Biochemist: The target is a PemK/MazF family toxin from a type II toxin-antitoxin system in an unclassified Bifidobacterium. Its sequence is: MVMQFFKGDVICTDFHPPKGHEQTKRRYAVVISNDDFNKECNLQIVCPISNGNNGFPLHFNIEDSLLNGHDAKYGKVSGFVQVEQMKSFDLNARDTEYIGRLSPVMMRRLTSAALSCLY

The starting binder is a nanobody: QVQLVQSGGGLVQAGGSLRLSCAASVRNFEDFLVGWYRQAPGKQRELVADIYRDGRTRYADSGKGRFTISRDNAKNTVYLQMNRLKPEDTAVYYCHADDYGENGESAWGQGTQVTVSS

The predicted pose of the binder on its target:
Amino acid sequence: MVMQFFKGDVICTDFHPPKGHEQTKRRYAVVISNDDFNKECNLQIVCPISNGNNGFPLHFNIEDSLLNGHDAKYGKVSGFVQVEQMKSFDLNARDTEYIGRLSPVMMRRLTSAALSCLY
Amino acid sequence: QVQLVQSGGGLVQAGGSLRLSCAASVRNFEDFLVGWYRQAPGKQRELVADIYRDGRTRYADSGKGRFTISRDNAKNTVYLQMNRLKPEDTAVYYCHADDYGENGESAWGQGTQVTVSS
């Protein structure tokens, strides 16, 4: 059965499939694409959560914006949402784990930032 | 402000059924992703099921095939029908709603205890 992912989901997935003996790189990310896109394209546009630059306008410190807590299988969800690093993934074709939901305030900030990359 | 008021829950024997209800006080309920989470003692709060405005649903593996989420937008209410309950389903169940529109909000219900005896 196809797992569904919605705008505002925080997920953990493999960003770079391993090559040969390379280890899988799992990272947290936020789904920023709207749910019509998610349904119609069977793709999700995500922004990774990683180290960031607190002064950089497209990096947003996640802090306490995760609605269902901070603990996850791979440790606390911490760091910066890096909007300029947005990627289009088929999350169902990856080993993707649902983690939780971001606050609406943070999602509005991320959405505005993503739009600013195109205007 | 969204307020979510839960009802249902309680003590039931293993194999039994319960129906949880969550009523929202909001004018645009149909725009919300609504659902149910649960938290057992010593465990993290985990997704049980949610449902989007177009009827798309998600179910955690633990309740798949036994639990059914539904929504009645006319009554601003989301339901969780839980069948063939197991002791492992014992937890506090919380409804949750969020909307990522321009004026979107999120809220949690107050929680209701579900206890499944063997």

Where does it sit?

Structural biologist: On a target surface running from F6, D35 and K39 past R101 to the helix bearing P104 and R108. All structures and binding outcomes here are computed predictions, not laboratory measurements.

Biochemist: Mutations are always in the binder, and the starting design is the current lead. H96, D99 and N103 only graze target L67, P104 and R108, respectively. Tighter or looser binding after H96V, D99E and N103L?

Structural biologist: Much looser, as predicted. No reliable binding pose emerges, which such faint original contacts don't explain.

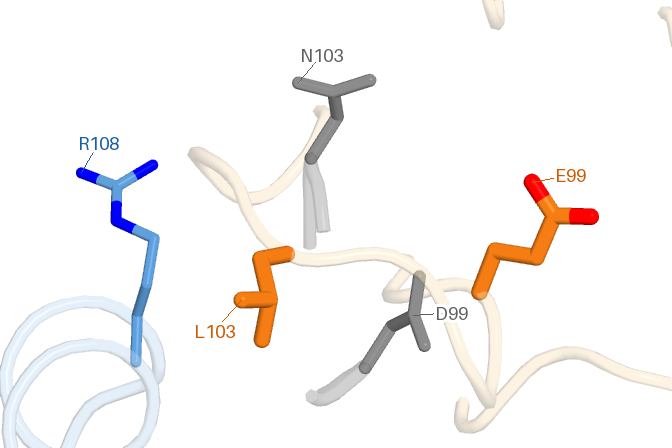
N103L and D99E near target R108, with old side chains gray, new ones orange and target residues blue. Each close-up shows one of several predicted models, with close polar atoms joined by dashes; some don't hold up in repeat predictions, and the text doesn't count them.

Biochemist: Binder R58 forms a salt bridge with target D9 and hydrogen-bonds to Q4's backbone. Binder D98 pairs with target R101, while Y100 nestles among target K7, G8, R101, P104 and M107. So if I introduce R58E, D98I and Y100H, does binding go down?

Structural biologist: Yes, predicted binding drops sharply, leaving the pose uncertain. Glutamate probably repels target D9, and histidine may fill the tyrosine's space poorly.

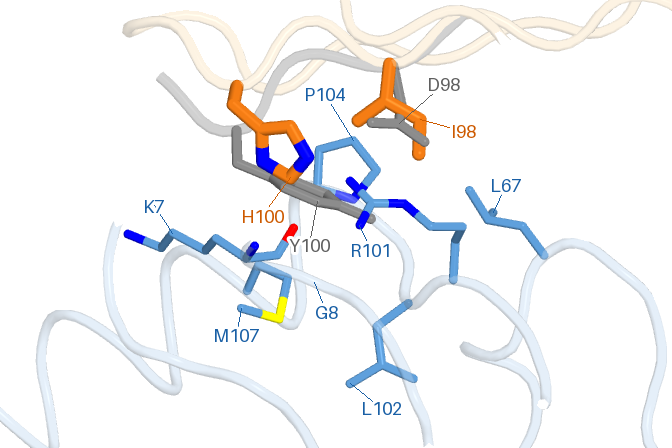
Y100H and D98I, superimposed on the earlier pose, with target R101, P104 and M107.

Biochemist: Binder L33 rests against target F6 and R101, R56 against target Q4, F6, D35 and K39, and S106 against target P104. Claim: the L33M, R56Y, S106T variant and the current lead bind about equally. True or false?

Structural biologist: False; the variant is predicted to bind worse. Its contacts are unresolved, though the altered shapes may fit less well.

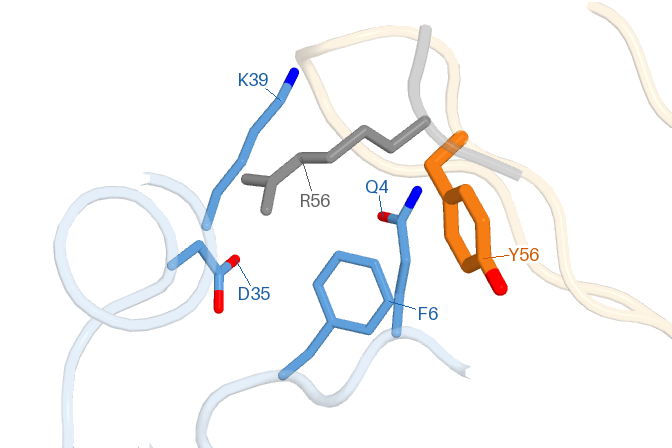
R56Y with target Q4, F6, D35 and K39.

Biochemist: Again take binder L33 and R56, both on target F6, plus the peripheral N103. Would you estimate that L33Y, R56N and N103Q strengthen, weaken or preserve binding?

Structural biologist: Weaken it greatly, by this estimate. No convincing complex forms; tyrosine may be too bulky between target F6 and R101.

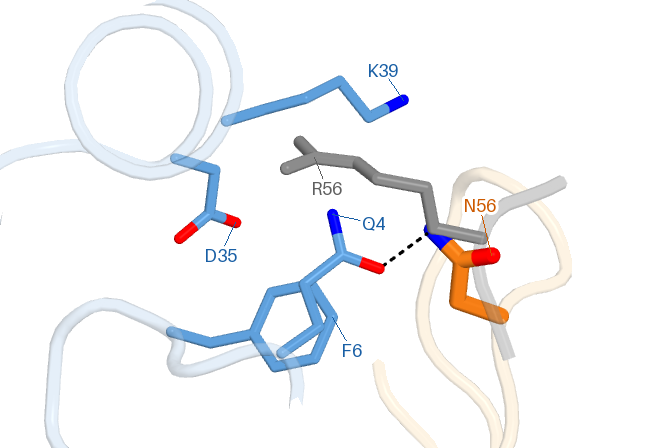
R56N with target Q4, F6, D35 and K39.

Biochemist: Binder T57's backbone hydrogen-bonds to target Q4, and L33 and D98 both meet target R101. How does the L33I, T57A, D98E variant compare with the current lead?

Structural biologist: Its predicted affinity falls short, and its placement is uncertain. Even conservative changes in branching or length might disturb the fit around target R101.

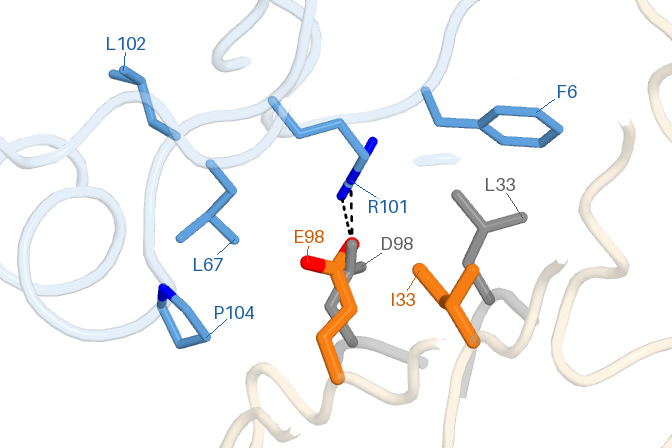
D98E and L33I with target F6, R101 and P104.

Biochemist: Binder R56 hydrogen-bonds to target D35's backbone. Binder G101 skims target R108, which G104 holds by a backbone hydrogen bond. How do R56I, G101S and G104D alter recognition?

Structural biologist: Predicted recognition worsens greatly, with no dependable pose. Replacing both glycines may restrict the shape of the binder's CDR3 loop.

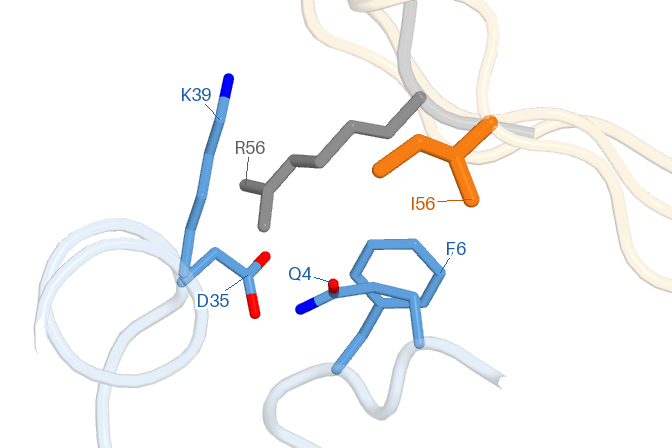
R56I with target Q4, F6, D35 and K39.

Biochemist: Binder Y52 lies against target F6 and hydrogen-bonds to D35; binder T57 and S106 meet target Q4 and P104. Tighter or looser after Y52R, T57A and S106T?

Structural biologist: Far looser in the prediction. The new contacts can't be trusted, but arginine may sit badly near the positive target K39.

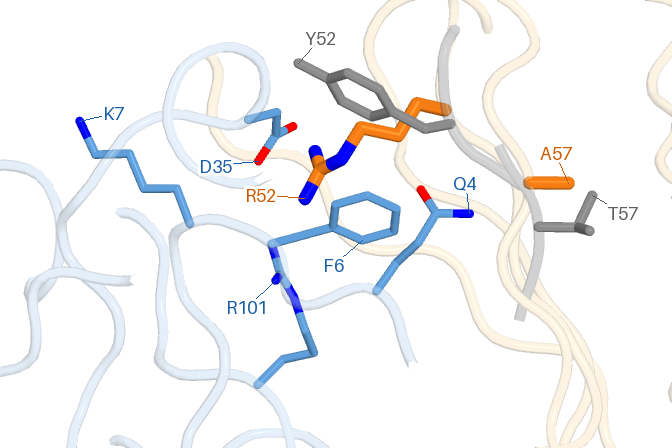
Y52R and T57A with target Q4, F6 and D35.

Biochemist: Binder R56 leans on target F6, and D98 and Y100 engage target R101. If I introduce R56F, D98I and Y100P, does binding go down?

Structural biologist: Yes, computed binding drops steeply, with no settled pose. Proline removes the tyrosine's ring and hydroxyl and constrains the backbone, a plausible cause.

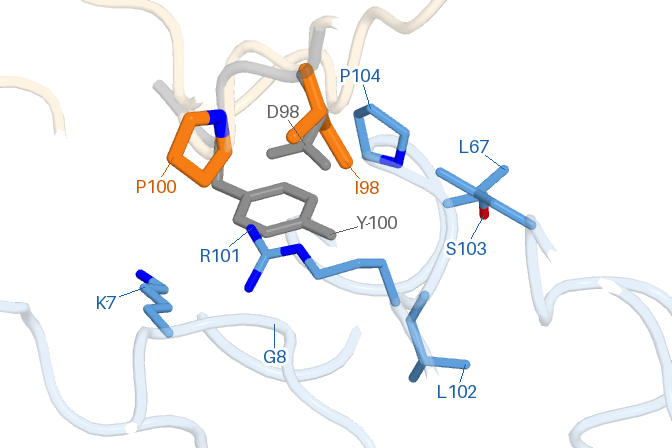
Y100P and D98I, superimposed on the earlier pose, with target G8, R101 and P104.

Biochemist: Binder Y52 and R56 both contact target F6 and D35, and G104's backbone bonds to target R108. Claim: with Y52Q, R56T and G104A, binding stays about equal. True or false?

Structural biologist: False; the variant is predicted to bind better and becomes the current lead. Binder Q52 keeps the hydrogen bond to target D35, and both Q52 and T56 touch target F6. Binder A104 fits against target P104, V105 and R108, and binder D54 gains a salt bridge to target K39, although binder Y37 and T57 lose hydrogen bonds. Alanine's methyl may suit the nonpolar helix surface, and removing arginine may free target K39 to pair, but no mutation is isolated.

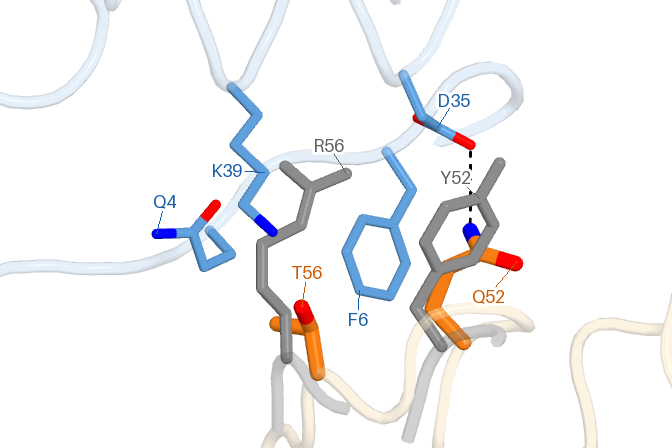
R56T and Y52Q with target Q4, F6, D35 and K39.

Biochemist: Binder R58 still pairs with target D9. S106 rests on target P104, which binder D99 only brushes. Do R58G, D99P and S106D strengthen, weaken or preserve binding?

Structural biologist: Weaken it severely, by this estimate, and the pose is unresolved. Glycine cannot keep that salt bridge, and proline may distort CDR3.

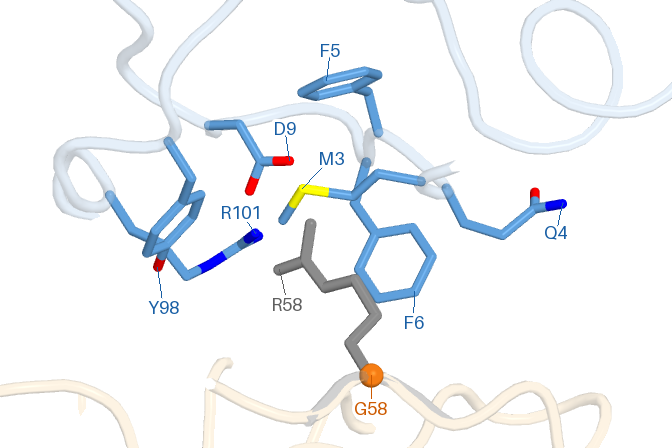
R58G, superimposed on the earlier pose, with target Q4, F6, D9 and R101.

Biochemist: Binder L33 covers target F6, Y100 reaches target P104 and M107, and N103 grazes target R108. How does the L33D, Y100D, N103Y variant compare with the current lead?

Structural biologist: It falls far short in predicted affinity, with no credible placement. Burying carboxylates against those nonpolar groups is probably costly.

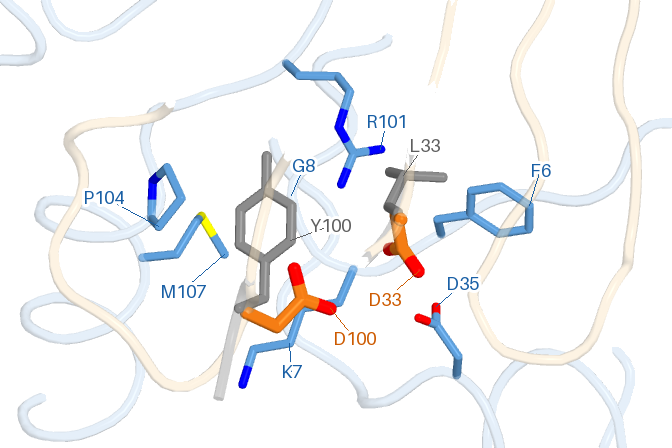
Y100D and L33D, superimposed on the earlier pose, with target F6, R101 and M107.

Biochemist: Binder L33 spans target F6 and R101, D98 meets target R101 and P104, and N103 remains marginal. How do L33F, D98E and N103S alter recognition?

Structural biologist: Modelled recognition worsens. Binder E98 keeps the salt bridge and S103 stays marginal, but F33 loses target F6, and Q52 loses its hydrogen bond to target D35. The larger ring may unsettle that corner.

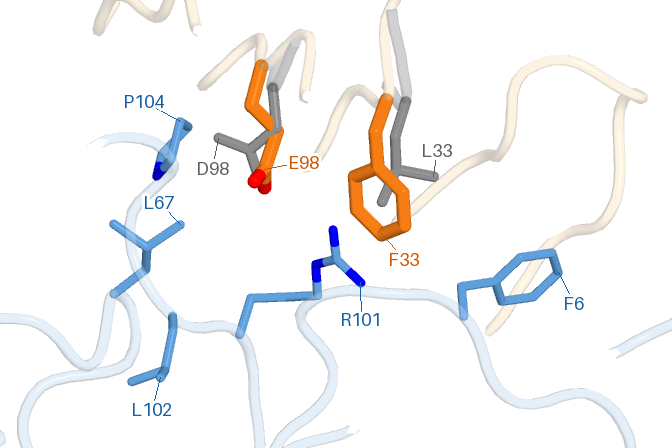
D98E and L33F with target F6, R101 and P104.

Biochemist: Binder Q52 hydrogen-bonds to target D35, Y100 to target R101 and L102's backbone, and binder E102's backbone to target R108. Tighter or looser after Q52I, Y100L and E102W?

Structural biologist: Much looser, as modelled, without a clear pose. Isoleucine and leucine cannot make side-chain hydrogen bonds, which likely contributes.

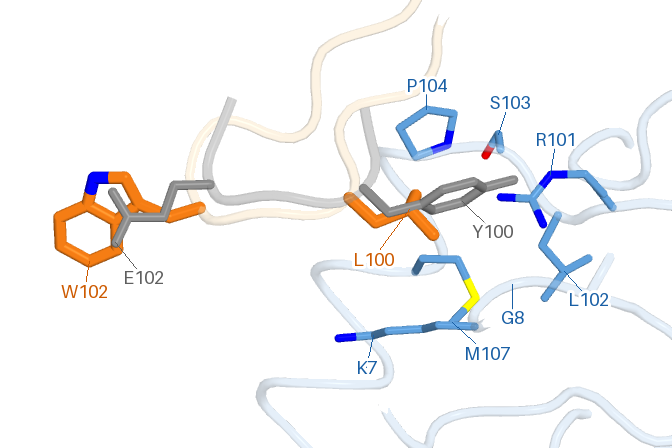
Y100L and E102W with target R101, L102, P104 and M107.

Biochemist: Binder L33 and T56 touch target F6, and H96 now lies against target L67. If I introduce L33Y, T56S and H96F, does binding go down?

Structural biologist: Yes, predicted binding drops heavily, and no reliable contacts emerge. Crowding at binder position 33 would fit the earlier step with L33Y, though neither isolates it.

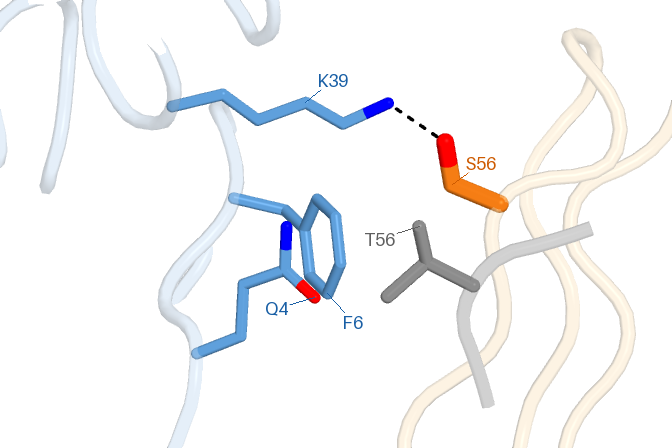
T56S with target Q4, F6 and K39.

Biochemist: Binder E30 has no lasting contact, N103 skims target R108, and S106 touches target P104. Claim: the E30R, N103S, S106E variant and the current lead bind about equally. True or false?

Structural biologist: False; predicted binding improves, making this the current lead. Binder R30 makes no consistent contact and S103 stays marginal, while E106 reaches target L67 as well as P104. Binder Y37 and T56 gain hydrogen bonds to target Y98 and K39, though binder D98 and A104 lose some packing. Glutamate's longer reach may help, but the other mutations could contribute.

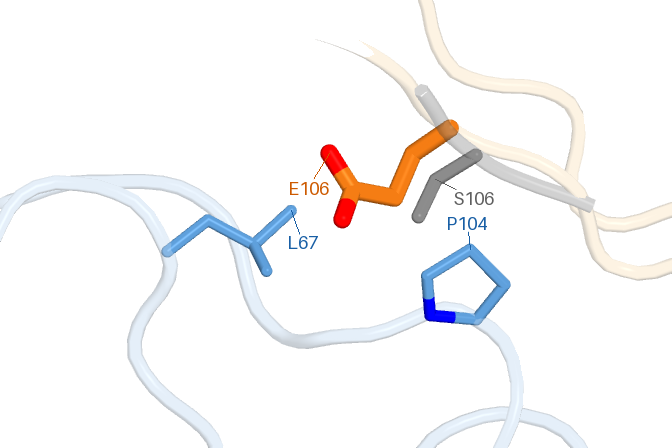
S106E with target L67 and P104.

Biochemist: Binder D31 and R53 lack stable contacts, and D98 forms its salt bridge with target R101. What is your estimate for D31N, R53G and D98A: strengthened, weakened or preserved binding?

Structural biologist: Strengthened, by this estimate, so these carry forward too. Binder A98 gives up the salt bridge and sits against target P104, while N31 and G53 remain uninvolved. Binder R45 gains a hydrogen bond to target L67's backbone, and binder S103's backbone gains one to target R108; the bond to target Y98 is lost. A small side chain may let CDR3 settle differently, though the other mutations could act indirectly.

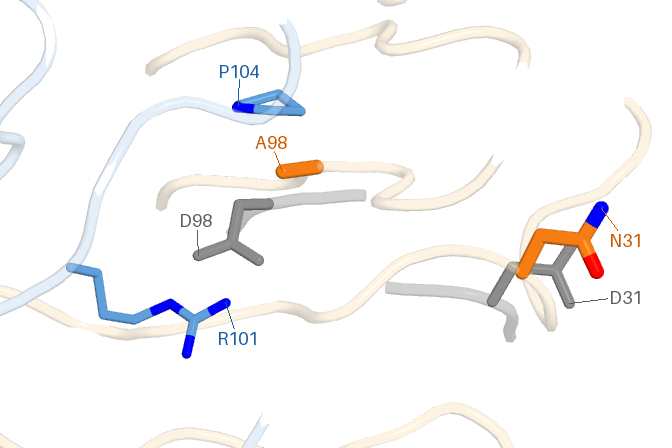
D98A and D31N with target R101 and P104.

Biochemist: Which design is best overall?

Structural biologist: This one, predicted to bind far better than the start. It carries E30R, D31N, Y52Q, R53G, R56T, D98A, N103S, G104A and S106E: QVQLVQSGGGLVQAGGSLRLSCAASVRNFRNFLVGWYRQAPGKQRELVADIQGDGTTRYADSGKGRFTISRDNAKNTVYLQMNRLKPEDTAVYYCHAADYGESAEEAWGQGTQVTVSS

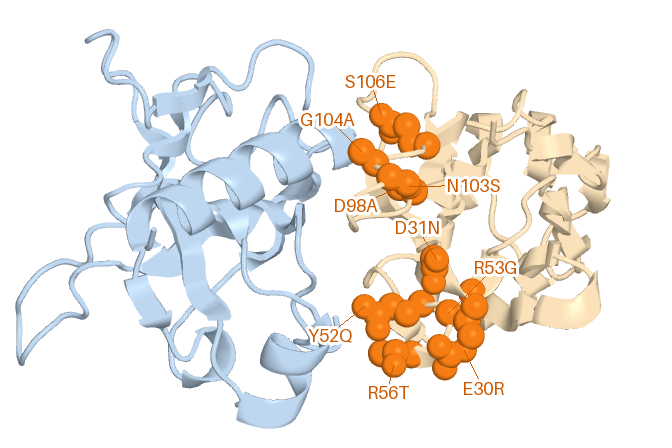
The final complex, with the target pale blue, the binder pale orange and side chains that differ from the start as orange spheres.

Biochemist: What does this target want from a binder?

Structural biologist: The predictions favor leucine at binder position 33 against target F6 and R101, arginine at 58 pairing with target D9, and tyrosine at 100, supplying a ring and hydrogen bonds around target R101. Every step replacing one of these fares worse, though always alongside other mutations.

Near target D35 and K39, they favor neutral hydrogen-bonding residues, such as binder Q52 and T56, beside the acidic D54. Around target P104, they favor alanines at binder positions 98 and 104, with glutamate at 106. The salt bridge to target R101 appears dispensable.

They argue against aromatic bulk or charge at binder position 33, losing the positive charge at 58, and swapping out the tyrosine at 100.